# Reading a minibinder's interface with Lachesin, swap by swap

The chemical problem at this site was a mixed surface. Prolines, leucines and isoleucines, which favor nonpolar company, sat alongside aspartates and backbone groups, which need polar partners once water is displaced. A binder had to accommodate both, largely across loops. The target was the Ig-like V-type domain of Lachesin from Schistocerca americana, and the binder was a helical miniprotein of 79 residues.

Target sequence: PTISYISQEQIKDIGGTVELECSVQYAQDYPVLWMKVDRNRQVDPLPISTGSSLIIRDSRFALRYDTASSTYTLQIKDIQETDAGFYQCQVIIGLNNKITAEVDLQ

Starting binder: SSVEEEIREIERKLRRFRRELIVLEFELEEHIAIFREAVRAGDRARARRQRQAVEELREAIAQKRRDIAYLERALRALQ

Predicted complex (target, then binder):
Amino acid sequence: PTISYISQEQIKDIGGTVELECSVQYAQDYPVLWMKVDRNRQVDPLPISTGSSLIIRDSRFALRYDTASSTYTLQIKDIQETDAGFYQCQVIIGLNNKITAEVDLQ
Amino acid sequence: SSVEEEIREIERKLRRFRRELIVLEFELEEHIAIFREAVRAGDRARARRQRQAVEELREAIAQKRRDIAYLERALRALQ
Repeated sequence: PTISYISQEQIKDIGGTVELECSVQYAQDYPVLWMKVDRNRQVDPLPISTGSSLIIRDSRFALRYDTASSTYTLQIKDIQETDAGFYQCQVIIGLNNKITAEVDLQ
Repeated sequence: SSVEEEIREIERKLRRFRRELIVLEFELEEHIAIFREAVRAGDRARARRQRQAVEELREAIAQKRRDIAYLERALRALQ
């Protein structure tokens, strides 16, 4: 499996909306996760979603999957300062094997 | 290093392990769903691969739960 596209760095104002896209190929047999990773590693990684399901319990977050483009889109509404950080798209091939791409949200 | 510092370190580990457990549990459910799809489609090779992933995840989840329980006991002993 591969990640064929990940959104470029996003700079958004507080209160705005962002969509982060991760397009995958040959990944139908593997979980695809969105994870938030702290820039300074001061906070443990925060799982947001797997496949088309949200793990996070924050109503500002939404996830959609487009089968035609094989794209997982994470939407965050009403952006707050605490949303800043790295968002990783991970394709989980095995317990210790994953493909990762990340996008910075500022 | 004080007892207070040890407590804080165990608490950080517990937060990390609990989040890791949540992810493993979601991964397990996703592999189970793929397994069911493979069975419906008659794709025996795909089903076998997915069953193996489920078995590995179940063991990893069980181990993570044991690790969490150990840390919870250690934390209680320090308080």

All structures and binding changes described here were computed from predicted interfaces, not measured.

At the start, binder helix 1 ran from target Asp44 and Pro47 across to Pro31 and Asp29, while helix 2 reached target Asp29 and Leu95. Each variant was built on the current lead, meaning the best design up to that point, and compared with it.

## Asparagine in place of Arg46

Introducing asparagine in place of Arg46 on helix 2 sharply decreased the binder's predicted affinity. Arginine had formed a salt bridge with target Asp29, and the variant could not be placed reliably on the target. A short, neutral amide probably could not stand in for a long, positively charged side chain.

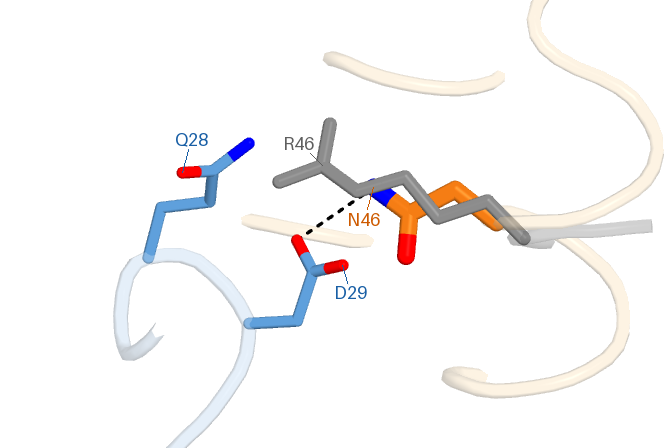
Asparagine in place of Arg46 near target Gln28 and Asp29, with the old side chain gray, the new one orange and target residues blue. These views use one predicted model apiece and draw its polar contacts as dashes; only those that persist from model to model count as bonds in the text.

## Leucine in place of Arg19

Bottom line on leucine in place of Arg19: much poorer predicted binding. From helix 1, arginine had hydrogen-bonded to the backbone of target Asp44 and Pro45 and rested against Pro47. Leucine's side chain cannot make such bonds, and with no dependable pose emerging, this version of the binder seemed to need them.

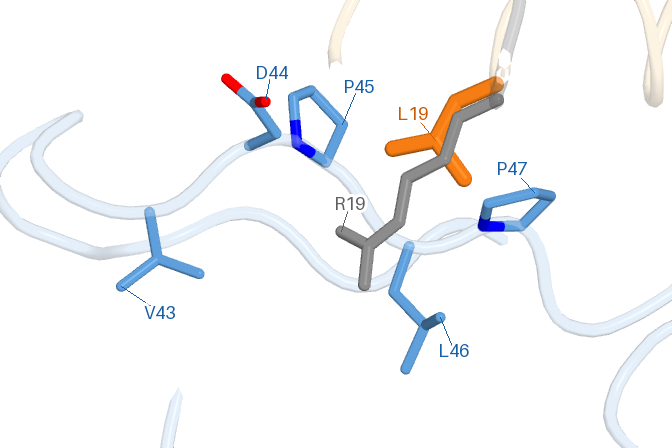
Leucine in place of Arg19, beside the target stretch from Val43 to Pro47.

## Threonine in place of Arg46

Computed scoring put threonine in place of Arg46 far below the current lead. The model found no convincing complex. Threonine offers a hydroxyl, but has neither the reach nor the charge to reproduce the salt bridge to target Asp29, which likely explained the loss.

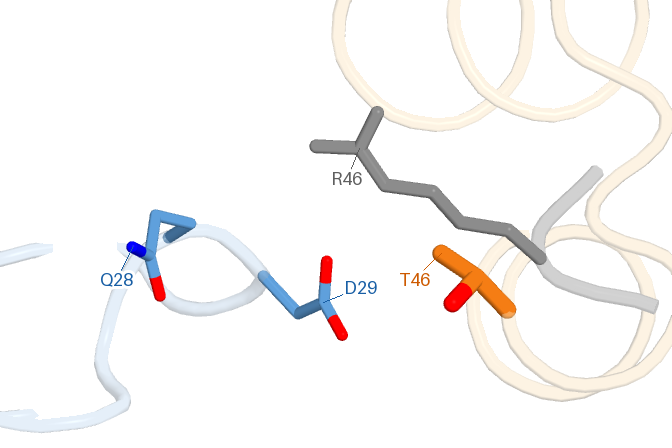
Threonine in place of Arg46, with target Gln28 and Asp29.

## Phenylalanine in place of Val23

Putting phenylalanine in place of Val23 greatly lowered the expected affinity. This helix 1 valine had sat against target Pro47, whereas the variant's binding position was uncertain. Both side chains are nonpolar, so size or shape was the likelier problem.

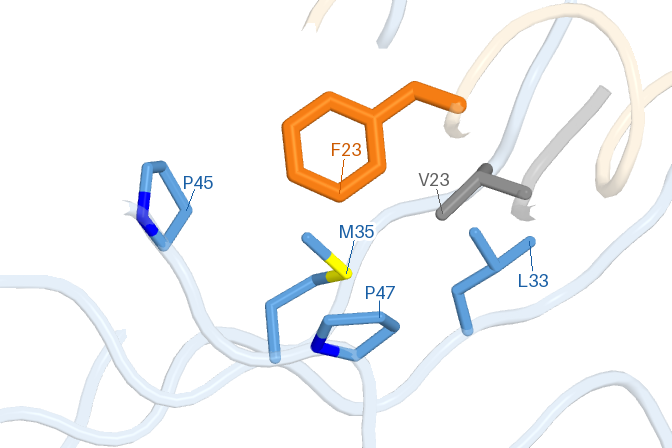
Phenylalanine in place of Val23, near target Leu33, Met35, Pro45 and Pro47.

## Tryptophan in place of Val23

The verdict on tryptophan in place of Val23: far weaker modelled binding. Valine's contact with target Pro47 again gave way to an unresolved complex. Together with phenylalanine, this suggested that the helix passed too close to the target here to fit an aromatic ring.

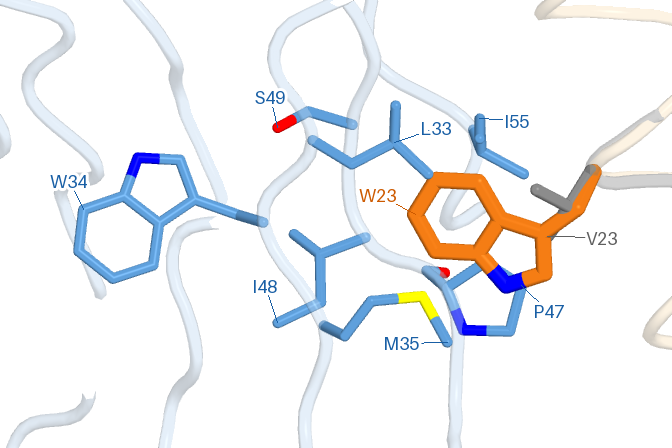
Tryptophan in place of Val23, overlaid on the earlier design's pose near target Leu33, Met35, Pro47 and Ile55.

## Tryptophan in place of Arg19

The prediction ranked tryptophan in place of Arg19 far beneath the current lead, still the starting design. No trustworthy pose appeared. Indole can donate a hydrogen bond, but the rigid ring probably could not mimic arginine's flexible reach to the backbone of target Asp44 and Pro45.

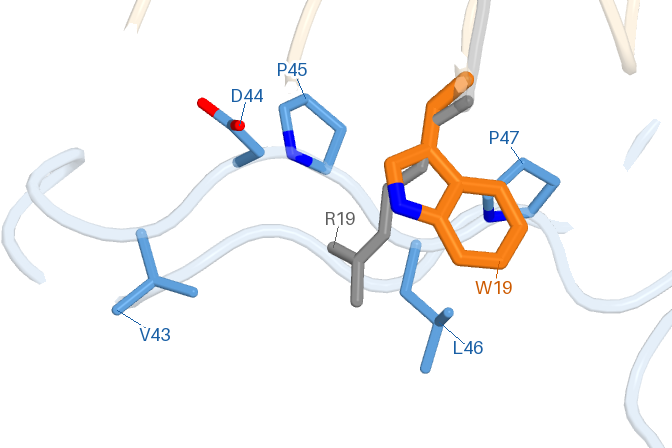
Tryptophan in place of Arg19, alongside target Val43 through Pro47.

## Glutamine in place of Glu27

Introducing glutamine in place of Glu27 increased predicted affinity, and this variant became the current lead. On helix 1, glutamate had lain against target Pro31 and Ile92; glutamine kept only the Pro31 contact. Extra packing therefore did not explain the gain. More plausibly, a neutral amide cost less than a carboxylate to pull out of water and set beside nonpolar residues.

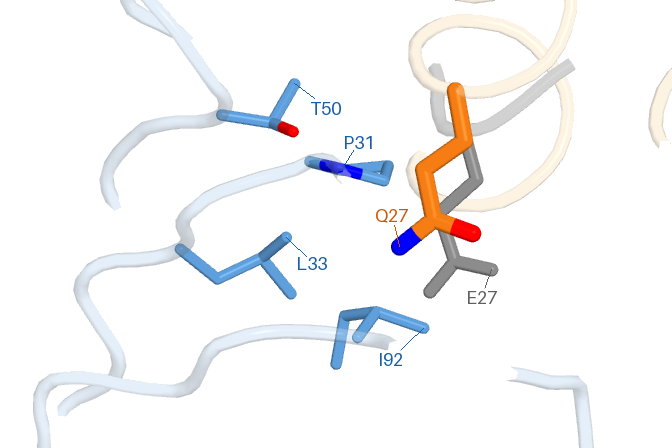
Glutamine in place of Glu27, with target Pro31, Leu33, Thr50 and Ile92.

## Aspartate in place of Glu30

Bottom line on aspartate in place of Glu30: poorer computed binding. The helix 1 glutamate had both touched target Pro31 and hydrogen-bonded to Thr50. Aspartate, a methylene shorter, preserved the hydrogen bond but lost the proline contact. Since the charge was unchanged, that missing contact was a reasonable suspect.

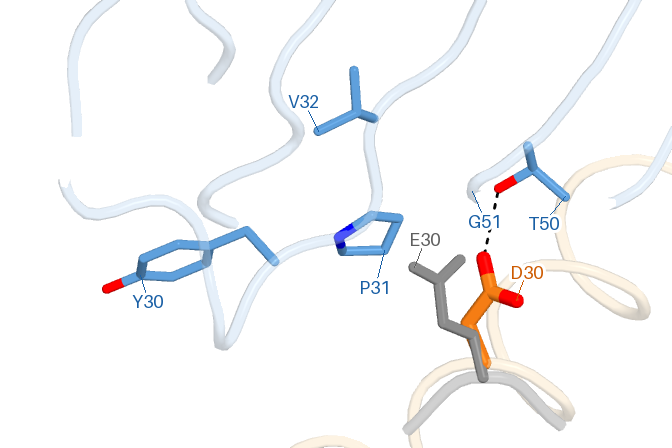
Aspartate in place of Glu30, near target Tyr30, Pro31, Val32, Thr50 and Gly51.

## Glutamate in place of His31

The model scored glutamate in place of His31 far below the current lead. Histidine had leaned on target Pro31 from helix 1, and the variant had no well-defined docking position. The swap may have both removed useful ring packing and brought a negative charge too near target Asp29.

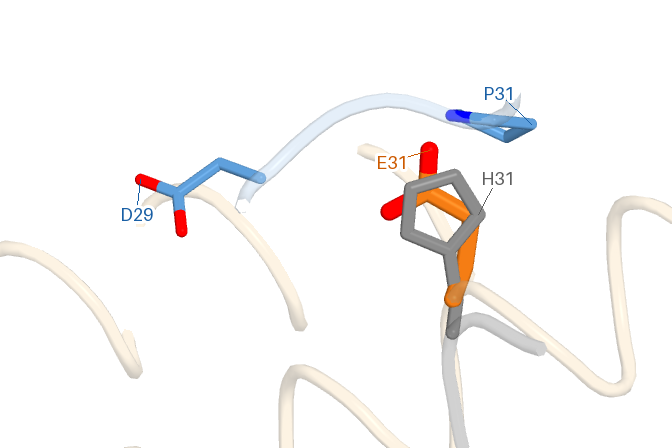
Glutamate in place of His31, beside target Asp29 and Pro31.

## Histidine in place of Arg46

With histidine in place of Arg46, predicted affinity fell steeply. The complex could no longer be modelled with confidence. Although often grouped with the basic residues, histidine is mostly uncharged at neutral pH and is shorter than arginine, so it was probably a poor partner for target Asp29.

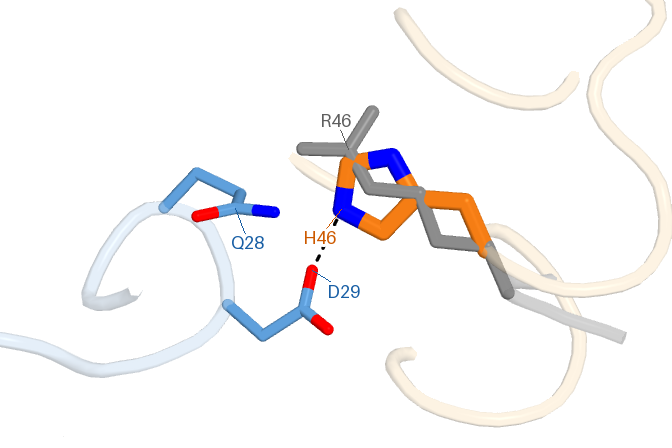
Histidine in place of Arg46, near target Gln28 and Asp29.

## Serine in place of Ala45

The result for serine in place of Ala45: predicted binding essentially unaffected. Neither residue made a lasting target contact from this helix 2 position, so the added hydroxyl apparently had nothing to engage. The current lead kept alanine.

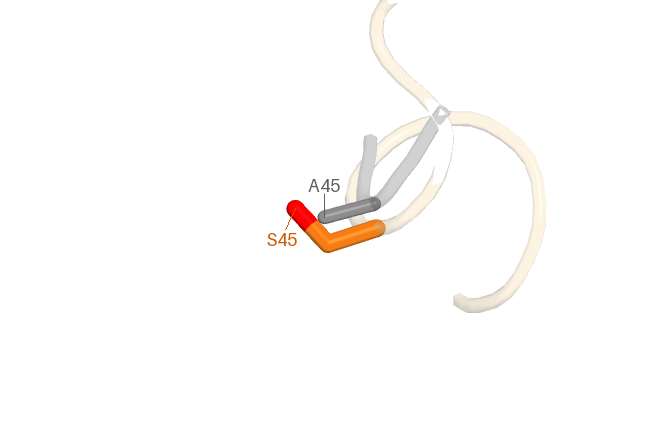
Serine in place of Ala45, with no target residue close enough to draw.

## Glycine in place of Leu57

Computed scoring placed glycine in place of Leu57 below the current lead. Leucine had only grazed target Leu95 from helix 2. Glycine made no consistent contact, and binder Ala60 also lost its hold on that target leucine. Because glycine tends to destabilize helices, the swap may have loosened this whole segment.

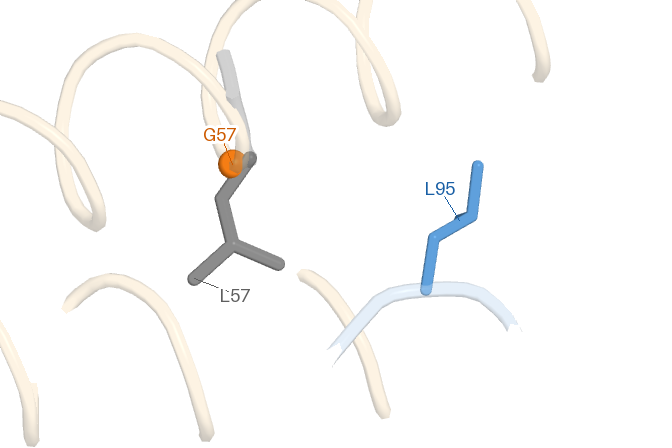
Glycine in place of Leu57, with target Leu95.

## Tryptophan in place of Ile34

Introducing tryptophan in place of Ile34 raised the expected affinity, and the swap joined Gln27 in the current lead. Isoleucine on helix 1 had contacted only target Asp29, while the broad indole spread over Asp29, Tyr30 and Pro31. Elsewhere, binder Arg12 gained a salt bridge to target Asp44, and binder Gln50 lost its hydrogen bond to the backbone of target Asp29. Wider coverage of the loop probably helped, though those indirect changes may also have counted.

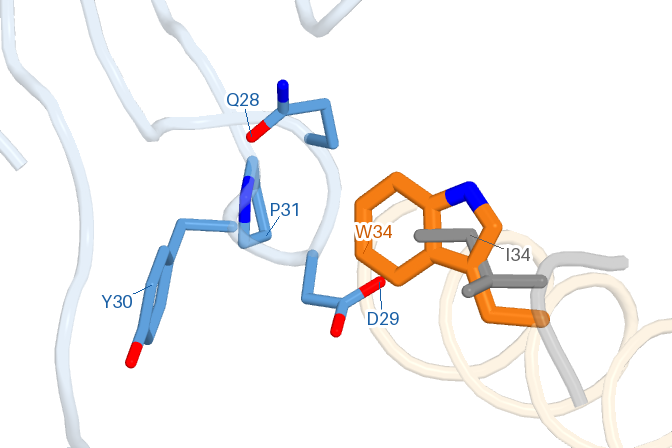
Tryptophan in place of Ile34, beside target Gln28, Asp29, Tyr30 and Pro31.

## Leucine in place of Arg19, alongside Gln27 and Trp34

Bottom line on leucine in place of Arg19 this time: about the same modelled binding, so arginine stayed. Leucine retained the contact with target Pro47 and gave up the backbone hydrogen bonds to Asp44 and Pro45. The identical swap had been very costly in the starting design. Perhaps the binder carrying Gln27 and Trp34 was anchored well enough elsewhere to spare those bonds, although neither swap could be credited alone.

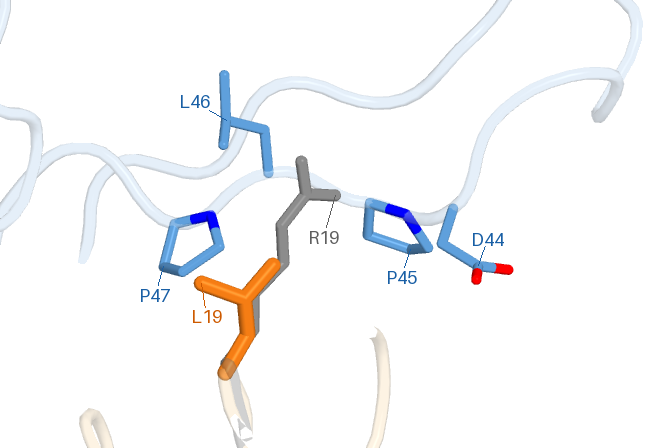
Leucine in place of Arg19, with target Asp44, Pro45, Leu46 and Pro47.

## Tyrosine in place of Gln27

The calculation put tyrosine in place of Gln27 far behind the current lead. Glutamine had rested on target Pro31, but the variant yielded no reliable pose, leaving no new contacts to explain the drop. One possibility was that the hydroxyl, held at the tip of a rigid ring, would have been buried without a partner.

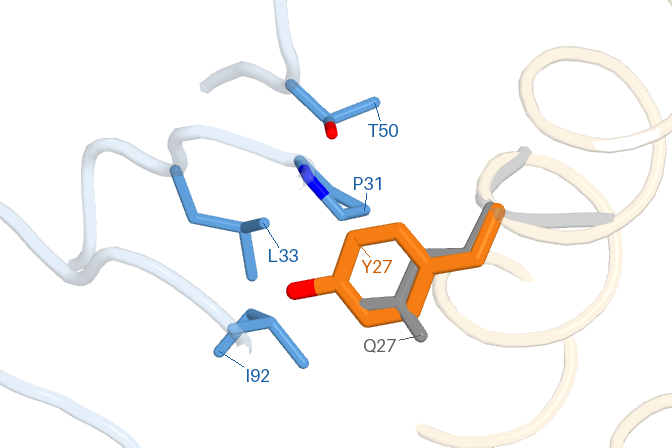
Tyrosine in place of Gln27, superimposed on the earlier design's pose with target Pro31, Leu33, Thr50 and Ile92.

## Serine in place of Glu30

Using serine in place of Glu30 left predicted affinity roughly unchanged, and the swap was not kept. Serine maintained both the target Pro31 contact and the Thr50 hydrogen bond, but the binder shifted. Its Ile22 now met target Asp44 and Pro47, and its Arg19 packed against target Pro45. In exchange, target Asp44 lost its salt bridge with binder Arg12, its contact with binder Arg16 and its backbone hydrogen bond with binder Arg19. Gains and losses apparently balanced, suggesting that binder position 30 did not strictly need a charge or a long side chain.

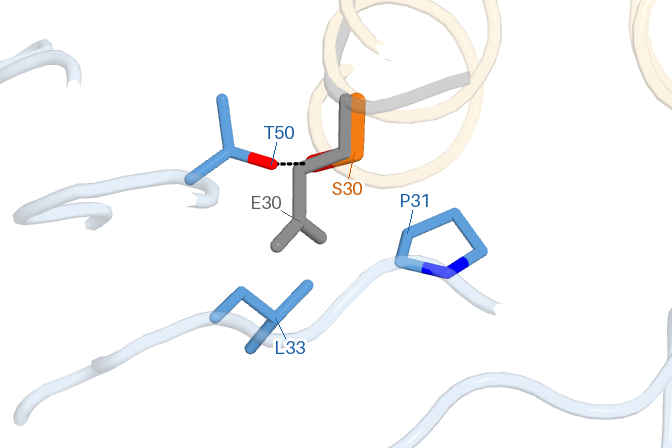
Serine in place of Glu30, with the old binder laid onto the new pose near target Pro31, Leu33 and Thr50.

## Methionine in place of Arg46

The verdict on methionine in place of Arg46: much poorer expected binding. The swap removed the salt bridge to target Asp29, and the model settled on no credible arrangement. Methionine is long and flexible but neutral, so length alone seemed insufficient, pointing to arginine's charged tip as the important feature.

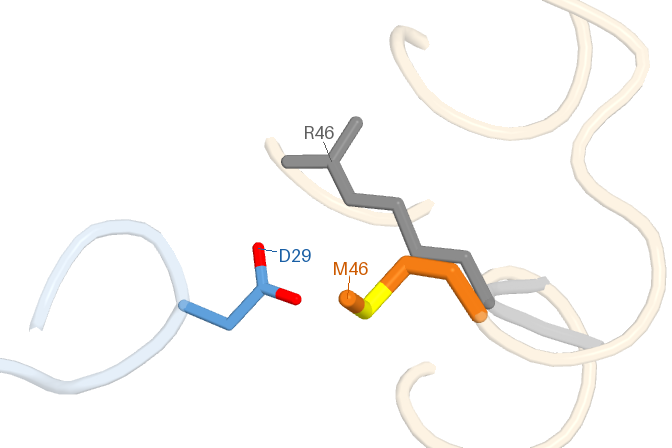
Methionine in place of Arg46, overlaid on the earlier design's pose beside target Asp29.

## Phenylalanine in place of Gln27

Computed scoring put phenylalanine in place of Gln27 above the current lead, and the swap was kept. Where glutamine had reached only target Pro31, the ring lay against Pro31, Leu33 and Ile92. This patch appeared to prefer a neutral side chain to a charged one, and a nonpolar ring to either. Tyrosine differs only by its hydroxyl, which likely brought unwanted polarity or a little too much length.

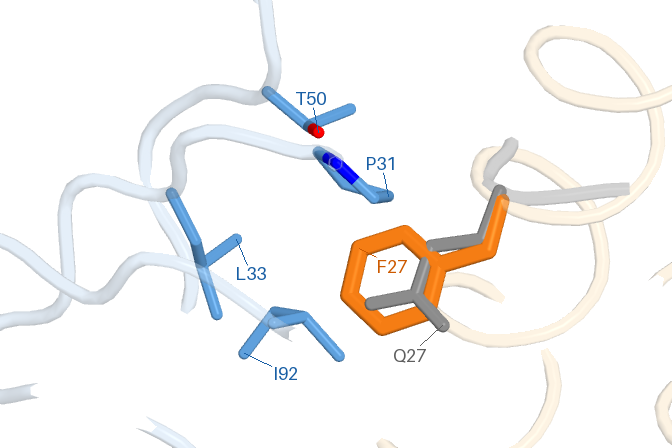
Phenylalanine in place of Gln27, with target Pro31, Leu33, Thr50 and Ile92.

## The final design and what this target wants

The best design carried phenylalanine in place of the original Glu27 and tryptophan in place of Ile34. Its predicted binding was far better than that of the starting binder, and its interface was modelled with confidence.

Final binder: SSVEEEIREIERKLRRFRRELIVLEFFLEEHIAWFREAVRAGDRARARRQRQAVEELREAIAQKRRDIAYLERALRALQ

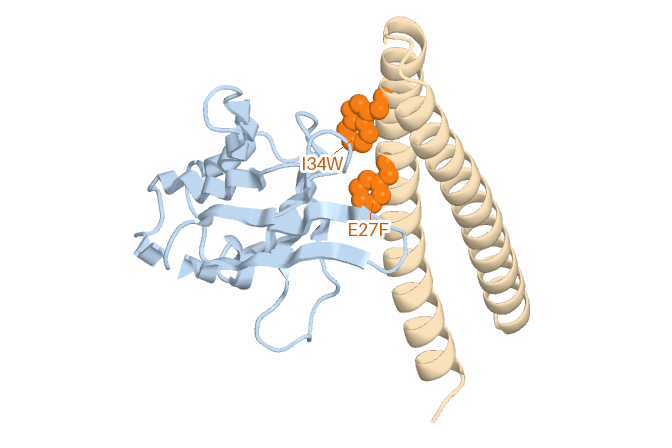
The whole final complex, with the target pale blue, the binder pale orange and the side chains that differ from the start as orange spheres.

The predictions favored broad packing around target Pro31, supplied by binder Phe27, Glu30, His31 and Trp34. Binder position 27 did best with a nonpolar ring and position 34 with a large aromatic, while position 30 accepted glutamate or serine, each touching target Pro31 and hydrogen-bonding to Thr50. Opposite target Asp29, the model favored arginine at binder position 46 over every replacement tried. Against target Pro47, it preferred compact valine at binder position 23, with binder Arg19 adding backbone hydrogen bonds whose importance depended on the rest of the interface. Binder Arg16, Phe26, Arg49 and Ala60 also made contacts but were never varied.

The predictions argued against neutral residues at binder position 46, aromatics at 23, tyrosine at 27 and glutamate at 31, and less strongly against aspartate at 30 and glycine at 57. Overall, they favored keeping positive charge beside target Asp29 and adding aromatic surface only where the target seemed to have room for it.